Interface mutations in an antibody Fv against a rosid ATPase domain

Target, a rosid protein containing the F1/V1/A1 ATPase alpha/beta subunit N-terminal domain: MKINPTTFVPGVSTLEIENLGRISQIISPVLDVAFPPGKMPNIYNALVVKGRDTVGQQIKVTCEVQQLLGNNRVRAVAMSATDSLMRGMEVIDTGAALSVPVGGATLG

Starting Fv: VH: EVQLVQSGAEVKKPGSSVKVSCKASGYTFTKYDLHWVRQAPGQGLEWIGEIDPDIDLTKYNQKFKDRATLTVDKSTSTAYMELSSLRSEDTAVYYCARGKGRGSDDNGIVWGQGTLVTVSS VL: DIQMTQSPSSVSASVGDRVTITCKASQSILLALAWYQQKPGKSPKLLIYKGSSLQSGVPSRFSDSGSGTDFTLTISSLQPEDFATYFCQQLATSPWTFGGGTKVEIK

Co-folded model of the target and the binder:
């Protein structure tokens, strides 16, 4: 599944629940994310943090997996500001690398 | 201007399925979550679920998770809600709604016109 | 699930009256609340988002207050076009739950 709105194989539309992680630590712009055993993303997978702030406004931040830490955790770098992110927020593994028109996420 | 235009009214028999469409225009379809909400006659509003069309992520109210299926077609900017194993208590107006985004040009939460689904024998 | 309890269920009032509608959340939602107006046969219309921001085109006679669990929508001087049902919705945690509604009837 890709973040870019190109054609996707919709496969099973229920794939949303199989890849959920949670933020375990934030040291801006770096996140550590815990995933369920057997659901670990690959290095360079795009992750999406989704949540809501204290006033109910949506938060959506894209991150890229840089390192597998072991113990069901990965380290990712956020592609935008992390000021609103909090430990425990849901993280979606898109299952694909970040796709950008110029040099693909700076060769990430 | 942002618009959500839904498919027309449906009359269904118990045990069947219904698929309601919601065509979006006037904004970038993949930048906003799309929600489905229903309202039985004379009743309040009940959230069914949502889909993020950018990453195809769905979340469902637990009440509906075994019967509701939300999908999108990005090429036509259209969302779909399918509800299976229909019962008479599923008779309601079904709305799609675009969630609120960020930015000064955001129109807030936008609702479709509603689709009446009547389930009767 | 966060339960939203809305009161009163209905109110009958005259043009010019001050009308107050309350919503209580079963747990704190901080400021994450929206208010809607729905006229018969129409879809809901957003009035106020984030507890204090009026949406474009919404008259200034509509206001809200509150945070945490207790929220109030106020219509300072009721007009004939304000005949409608009003709903609150919490935006803190899915499922996104609504209050039961308040029907405002003009005498």
């Amino acid at each position: 599944m890709k973040i870019n709105p190109t054609t996707f194989v919709p496969g099973v539309s229920t794939l949303e629940i199989e890849n959920l992680g949670r933020i375990s630590q934030i040291i801006s712009p770096v996140l550590d994310v815990a995933f369920p055993p057997g659901k670990m993303p690959n290095i360079y997978n795009a992750l999406v943090v989704k949540g809501r702030d204290t006033v109910g406004q949506q938060i959506k931040v894209t991150c890229e997996v840089q390192q597998l830490l072991g113990n069901n955790r990965v380290r990712a770098v956020a592609m935008s500001a992390t000021d609103s992110l909090m430990r425990g927020m849901e993280v979606i593994d898109t299952g694909a690398a970040l796709s950008v028109p110029v040099g693909g996420a700076t060769l990430g | 201007e942002v618009q959500l235009v839904q498919s027309g009214a449906e009359v269904k028999k118990p045990g069947s399925s219904v698929k309601v469409s919601c065509k979006a225009s006037g904004y970038t379809f993949t930048k906003y979550d799309l929600h489905w909400v229903r309202q039985a006659p004379g009743q309040g509003l009940e959230w069914i679920g949502e889909i993020d069309p950018d990453i195809d992520l769905t979340k469902y109210n637990q009440k509906f998770k075994d019967r509701a299926t939300l999908t999108v077609d990005k090429s036509t900017s259209t969302a779909y809600m399918e509800l299976s194993s229909l019962r008479s208590e599923d008779t309601a107006v079904y709305y799609c709604a675009r969630g609120k985004g960020r930015g000064s040009d955001d129109n807030g939460i936008v609702w479709g016109q509603g689709t009446l689904v009547t389930v009767s024998s | 699930d966060i339960q939203m309890t809305q009161s009163p269920s209905s109110v009958s009032a005259s043009v010019g009256d001050r009308v107050t509608i309350t919503c209580k959340a079963s747990q704190s939602i901080l400021l994450a609340l929206a208010w809607y107006q729905q006229k018969p046969g129409k879809s809901p219309k957003l009035l106020i988002y984030k507890g204090s921001s009026l949406q474009s085109g919404v008259p200034s006679r509509f206001s809200d207050s509150g945070s945490g669990t207790d929220f109030t929508l106020t219509i300072s001087s009721l007009q004939p076009e304000d005949f409608a049902t009003y709903f609150c919705q919490q935006l803190a945690t899915s499922p996104w739950t609504f209050g039961g509604g308040t029907k405002v009837e003009i005498k």

The site consists mainly of target strands bearing hydrophobic V48 and I92, charged K50, R52, K60 and E90, and a stretch from G56 to Q58, along with loop residues T54 and V55. Numbering is sequential along each chain. All structures and binding effects are computed, and none has been tested experimentally.

The complex between the target and the heavy-chain L57->D mutant is predicted to be far less tight than the starting complex. In CDR-H2, L57 rests against target I92, whereas the mutant has no reliable pose. A short, charged side chain probably suits this hydrophobic surface poorly.

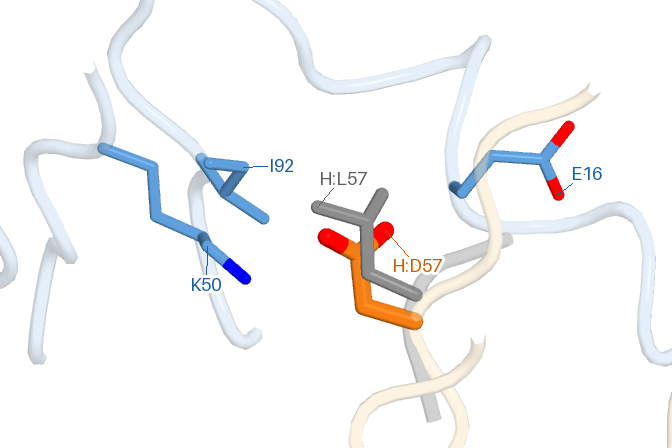
Heavy-chain L57->D on the earlier pose, with the old side chain gray, the new one orange and target E16, K50 and I92 blue. These views use one predicted model apiece and draw its polar contacts as dashes; the text counts only contacts that most of the models share.

For heavy-chain D54->N/L57->I with light-chain L30->I/Y49->V, the modelled interface binds far worse. Originally, heavy-chain D54 pairs with target K60, light-chain L30 touches target T54, and light-chain framework residue Y49 hydrogen-bonds to the target backbone at G56 and Q57. The mutant cannot be placed confidently, but losing the charge or the tyrosine hydroxyl could be costly.

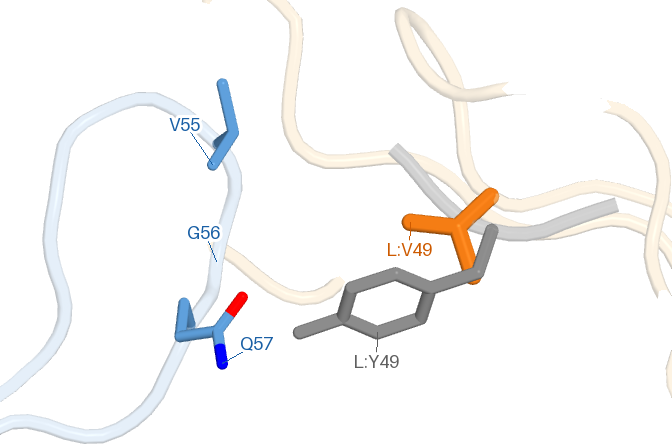
Light-chain Y49->V on the earlier pose, beside target V55, G56 and Q57.

Predicted binding for heavy-chain L57->I alone is about level with the running best, still the starting design. Isoleucine keeps the contact with target I92, although the pose shifts and light-chain Y49 loses its bond to the target Q57 backbone. Unlike aspartate, another hydrophobic residue seems acceptable, but the mutation is not retained.

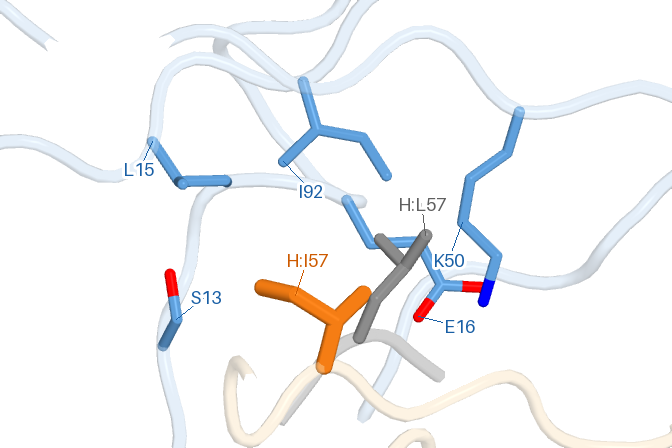
Heavy-chain L57->I near target E16, K50 and I92.

Under heavy-chain D54->I/L57->H, the interface is expected to become much weaker. No dependable pose emerges. Isoleucine cannot preserve the salt bridge to target K60, and histidine is a more polar partner than leucine for target I92, so either may contribute.

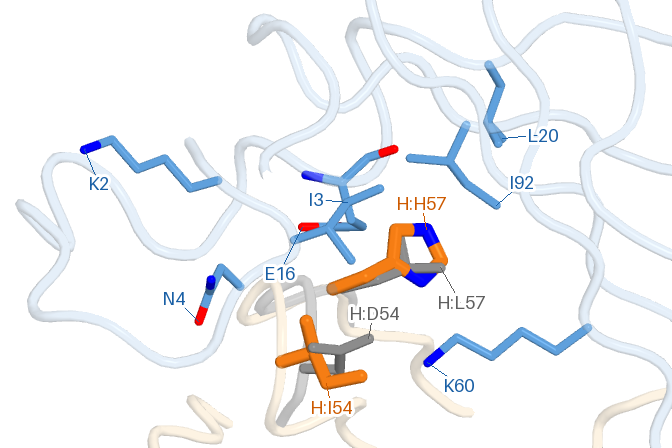
Heavy-chain D54->I/L57->H on the earlier pose, near target L20, K60 and I92.

The light-chain Y49->S/K50->V/L91->N/W96->Y mutant is predicted to bind far less tightly than the running best. Besides removing the tyrosine that bonds to the target backbone, it replaces W96, which lies against target R52, and two residues that only graze the target. Its pose is uncertain, and the loss cannot be assigned to one mutation.

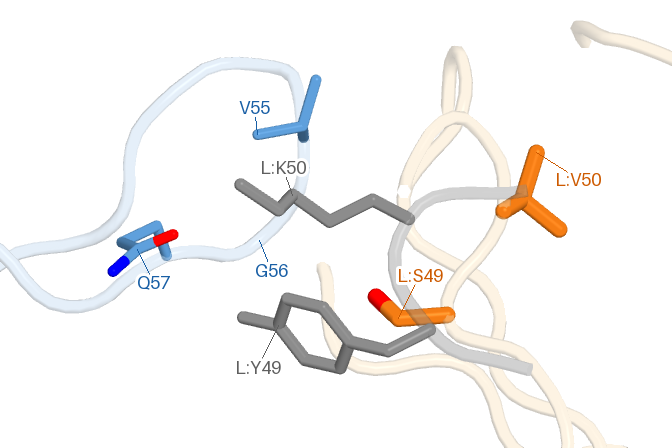
Light-chain Y49->S/K50->V on the earlier pose, beside target V55, G56 and Q57.

For light-chain A32->W, the computed interface binds much worse. The small CDR-L1 alanine sits against target V55. The mutant has no trustworthy placement, plausibly because an indole ring cannot fit so close to the target loop.

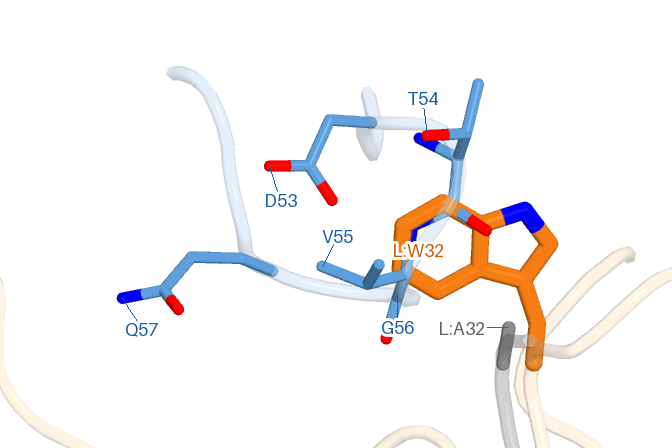
Light-chain A32->W on the earlier pose, with target D53 through Q57.

Heavy-chain D54->Q/I55->Y/L57->N with light-chain I29->G gives a large predicted loss in binding. The heavy-chain mutations remove the charge facing target K60 and alter the aliphatic cover over target V48 and I92, while light-chain I29 only brushes target T54. The CDR-H2 changes seem the likelier cause, though no reliable pose confirms this.

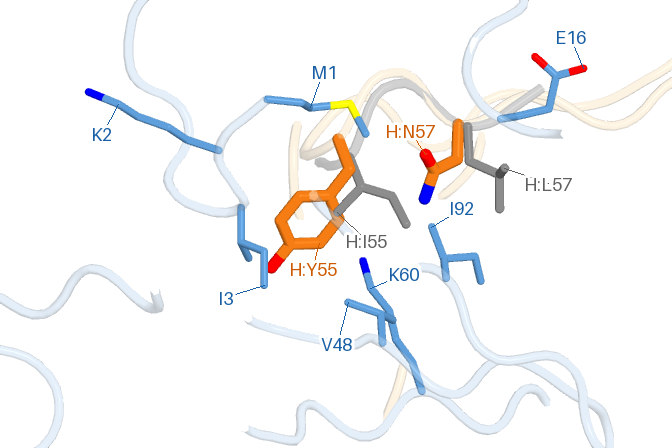
Heavy-chain I55->Y/L57->N on the earlier pose, near target V48, K60 and I92.

Under heavy-chain I55->N, the modelled interface becomes far weaker. I55 covers target V48 and I92, and with asparagine the Fv cannot be confidently positioned. Because the two side chains are broadly similar in size, the result suggests a need for nonpolar character here.

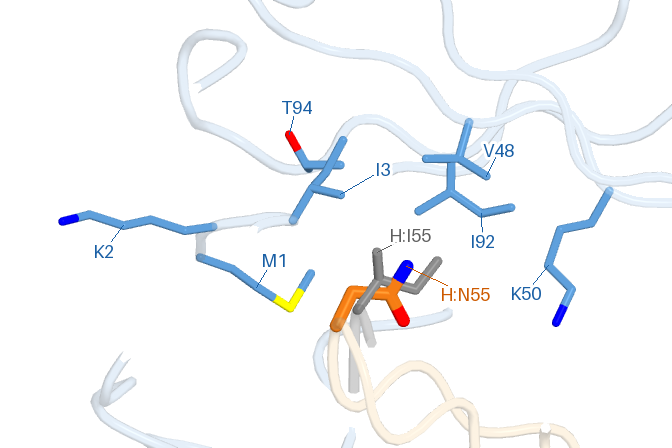
Heavy-chain I55->N on the earlier pose, near target V48, K50 and I92.

The complex with the heavy-chain L57->F/G101->I mutant is predicted to be much tighter than that of the running best. Phenylalanine keeps the contact with target I92 and also reaches target L20 and K50. In CDR-H3, G101 grazes target Q57, and isoleucine only lightly touches Q57 and Q58. The pose shifts, however, so that heavy-chain K100 lies against target Q57 and bonds backbone to backbone with Q58, which heavy-chain D33 now also packs against. Broader hydrophobic coverage and a less flexible CDR-H3 may both help, and the mutations are carried forward together.

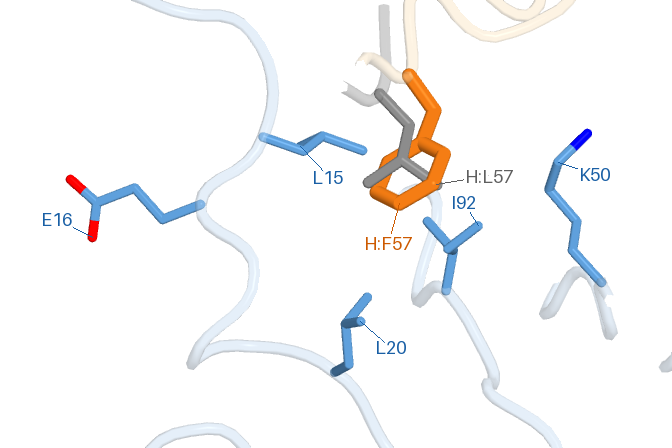
Heavy-chain L57->F near target L20, K50 and I92.

For heavy-chain D33->T with light-chain L31->V/L33->I/Y49->F, the interface is predicted to bind far worse. Threonine cannot keep the CDR-H1 salt bridge to target K50, and phenylalanine lacks the hydroxyl that bonds to the target backbone. Light-chain L31 engages target T54 and V55, while L33 is peripheral. The mutant's pose is unresolved, but the missing polar groups are a plausible cause.

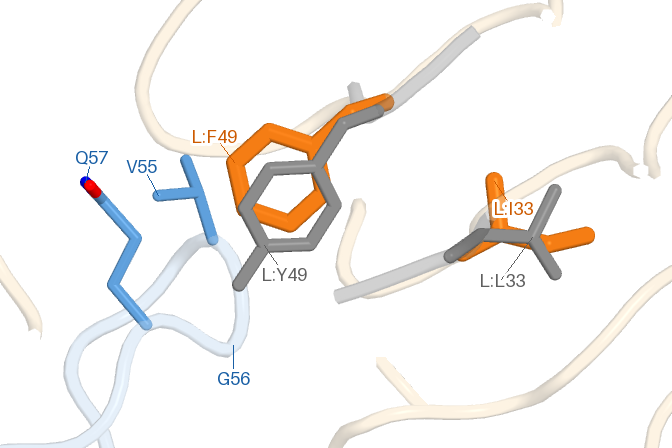
Light-chain L33->I/Y49->F on the earlier pose, beside target V55, G56 and Q57.

Computed binding for light-chain P95->R shows a gain over the running best. Neither residue at this CDR-L3 position steadily touches the target. As the pose shifts, light-chain Y49 gains a bond to the target V55 backbone, and heavy-chain D33 bonds to target Q58 through its backbone instead of its side chain. Heavy-chain F57 leaves target K50, and light-chain W96 leaves target R52. These exchanges do not clearly explain the gain. The mutation is kept.

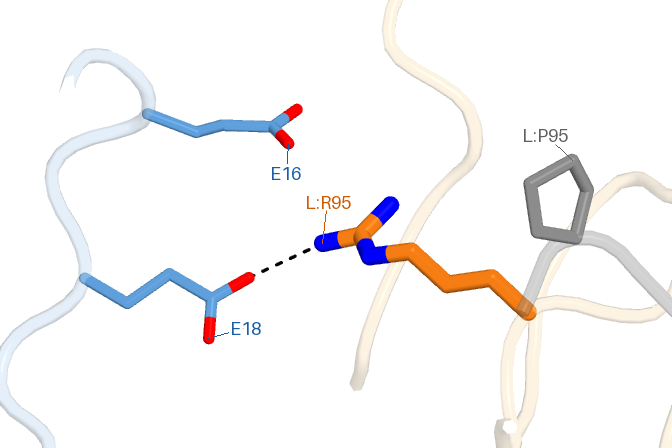
Light-chain P95->R with target E16 and E18.

Under heavy-chain D33->H, the interface is expected to become far weaker. Aspartate pairs with target K50 and contacts Q58, whereas the mutant yields no credible pose. The bulkier, largely neutral histidine probably cannot replace a carboxylate beside this lysine.

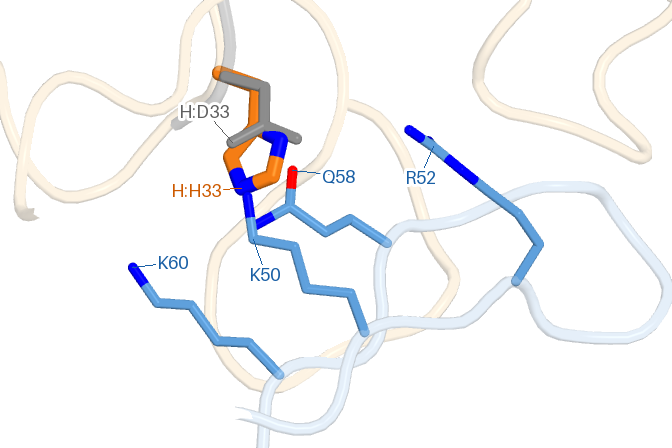
Heavy-chain D33->H on the earlier pose, near target K50, R52, Q58 and K60.

The heavy-chain D33->E/F57->V mutant is predicted to bind less tightly than the running best. Glutamate still engages target K50 and Q58 and adds a salt bridge to R52, and heavy-chain R102 gains contact with target I59. Valine, however, gives up target L20 and I92 and merely skims E18. The lost packing may outweigh the additions, although neither mutation is tested alone.

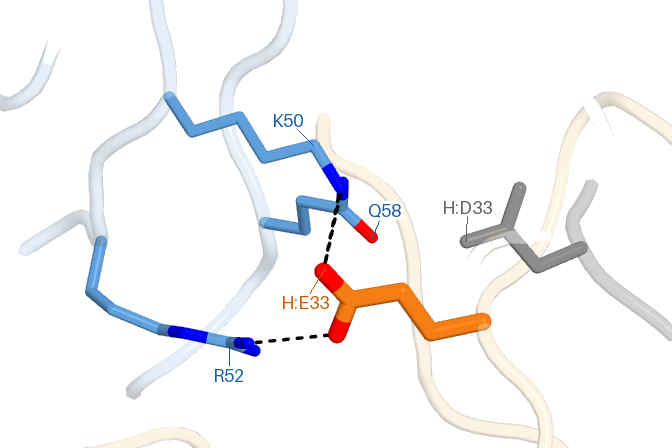
Heavy-chain D33->E with target K50, R52 and Q58.

For light-chain T93->E, the modelled interface binds about the same. Both residues only graze target R52 from CDR-L3, and heavy-chain D33 loses its backbone bond to target Q58. An acid near an arginine does not necessarily form a salt bridge, and the running best stands.

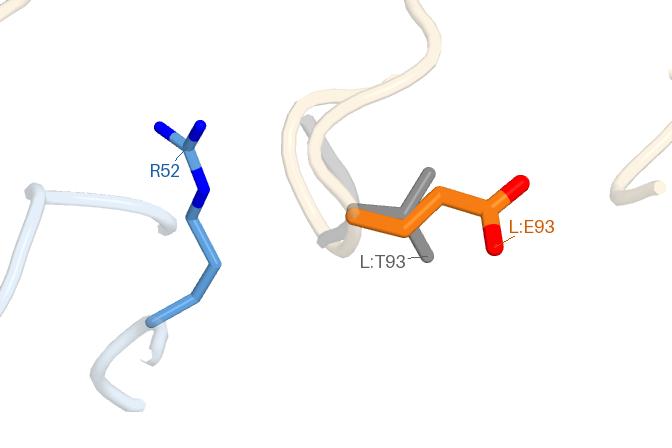
Light-chain T93->E beside target R52, with the old binder laid onto the new pose.

Predicted binding for light-chain L30->S/L91->E is roughly at parity with the running best. Serine preserves the contact with target T54, while glutamate trades packing on target G56 for glancing contacts. In the heavy chain, D33 returns to a side-chain bond with target Q58, K100 loses a hydrogen bond to target Q57, and I101 loosens from Q58. Neither leucine appears essential, but the pair is not adopted.

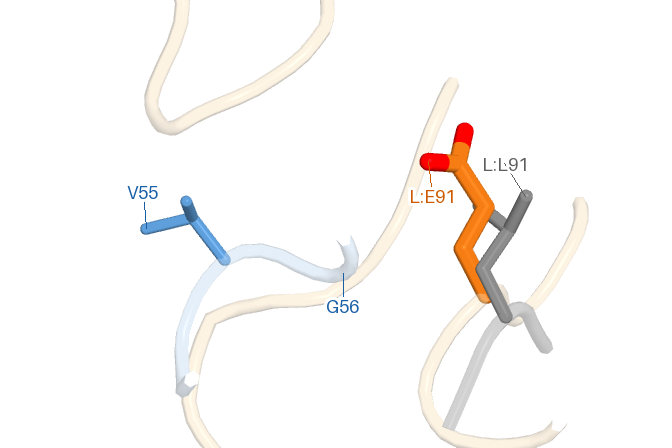
Light-chain L91->E near target V55 and G56.

Under light-chain A32->L/L91->K, the computed interface becomes much weaker. A32 bonds backbone to backbone with target T54 and nestles against V55, and L91 rests on target G56. Their replacements make only marginal contact, and the shifted pose also costs heavy-chain contacts with target Q57 and Q58. Together with A32->W, this suggests crowding at position 32, though the lysine may contribute.

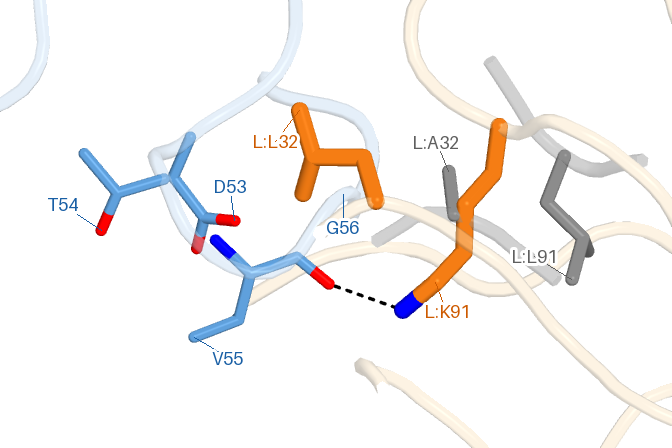
Light-chain A32->L/L91->K with target D53 through G56.

The mutant combining heavy-chain K59->R/K100->L/I101->V with light-chain R95->L is predicted to bind more tightly than the running best. Heavy-chain R59 preserves the salt bridge to target E90. L100 keeps the packing on target Q57 and the backbone bond with Q58 but lacks the lysine's hydrogen bond, and V101 touches Q58 more lightly than isoleucine does. Light-chain position 95 still has no steady contact. The pose shifts, removing the bonds from the heavy-chain D33 backbone to target Q58 and from light-chain Y49 to target V55. The contacts do not account for the gain, and all four mutations are carried forward.

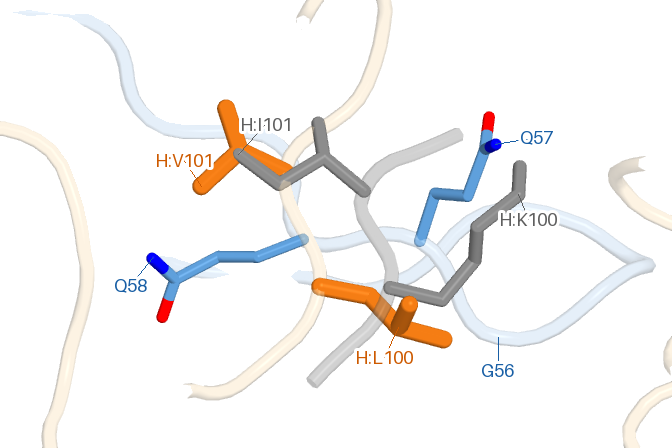
Heavy-chain K100->L/I101->V beside target G56, Q57 and Q58.

For heavy-chain D52->Q, the interface is predicted to bind far worse. This CDR-H2 aspartate forms salt bridges with target K50 and K60. Glutamine still lies against K50 in a shifted pose but makes neither bridge, which points to the negative charge as the important feature.

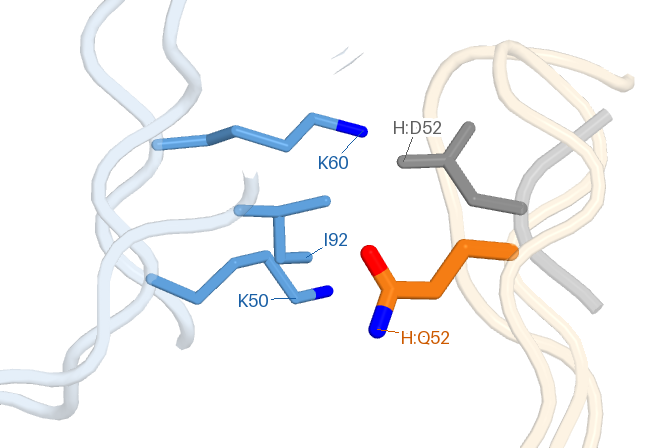
Heavy-chain D52->Q with target K50, K60 and I92.

The best design overall carries heavy-chain L57->F/K59->R/K100->L/G101->V and light-chain P95->L. It has a confidently modelled interface and is predicted to bind far better than the start.

Its sequence is: VH: EVQLVQSGAEVKKPGSSVKVSCKASGYTFTKYDLHWVRQAPGQGLEWIGEIDPDIDFTRYNQKFKDRATLTVDKSTSTAYMELSSLRSEDTAVYYCARGLVRGSDDNGIVWGQGTLVTVSS VL: DIQMTQSPSSVSASVGDRVTITCKASQSILLALAWYQQKPGKSPKLLIYKGSSLQSGVPSRFSDSGSGTDFTLTISSLQPEDFATYFCQQLATSLWTFGGGTKVEIK

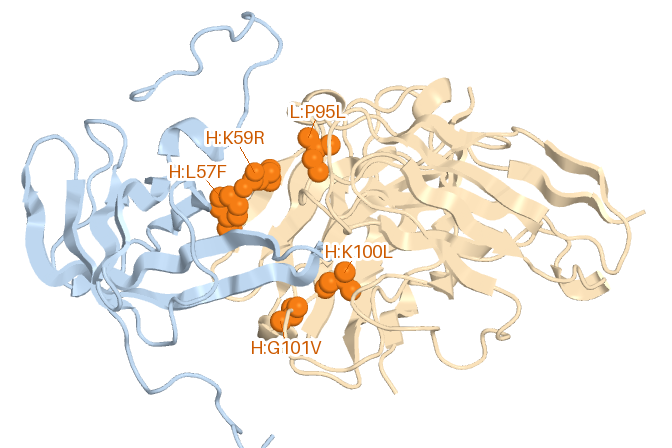
The whole final complex, with the target pale blue, the binder pale orange and side chains that differ from the start as orange spheres.

The predictions favor a binder that meets target K50 and K60 with carboxylates, supplied here by heavy-chain D33, D52 and D54, and target E90 with a basic residue at heavy-chain position 59. Single mutations support the need for an acid at positions 33 and 52, whereas D54 is changed only in combination. Beside these charges, the models favor aliphatic heavy-chain I55 over target V48 and I92, and a large hydrophobic residue at position 57, where phenylalanine spans target E16, L20 and I92.

Along target D53 to Q58, the favored interface relies heavily on backbone pairing and close fit. Heavy-chain L100 and R102 bond to the target Q58 backbone, and R102 also pairs with target D53. Light-chain L31 and A32 bond to the target T54 backbone and pack against V55, while light-chain Y49 hydrogen-bonds to target Q57. The predictions argue against neutralizing the acidic cluster, placing polar residues at heavy-chain 55 or 57, enlarging light-chain A32 and, on the evidence of combined mutations only, removing the light-chain Y49 hydroxyl.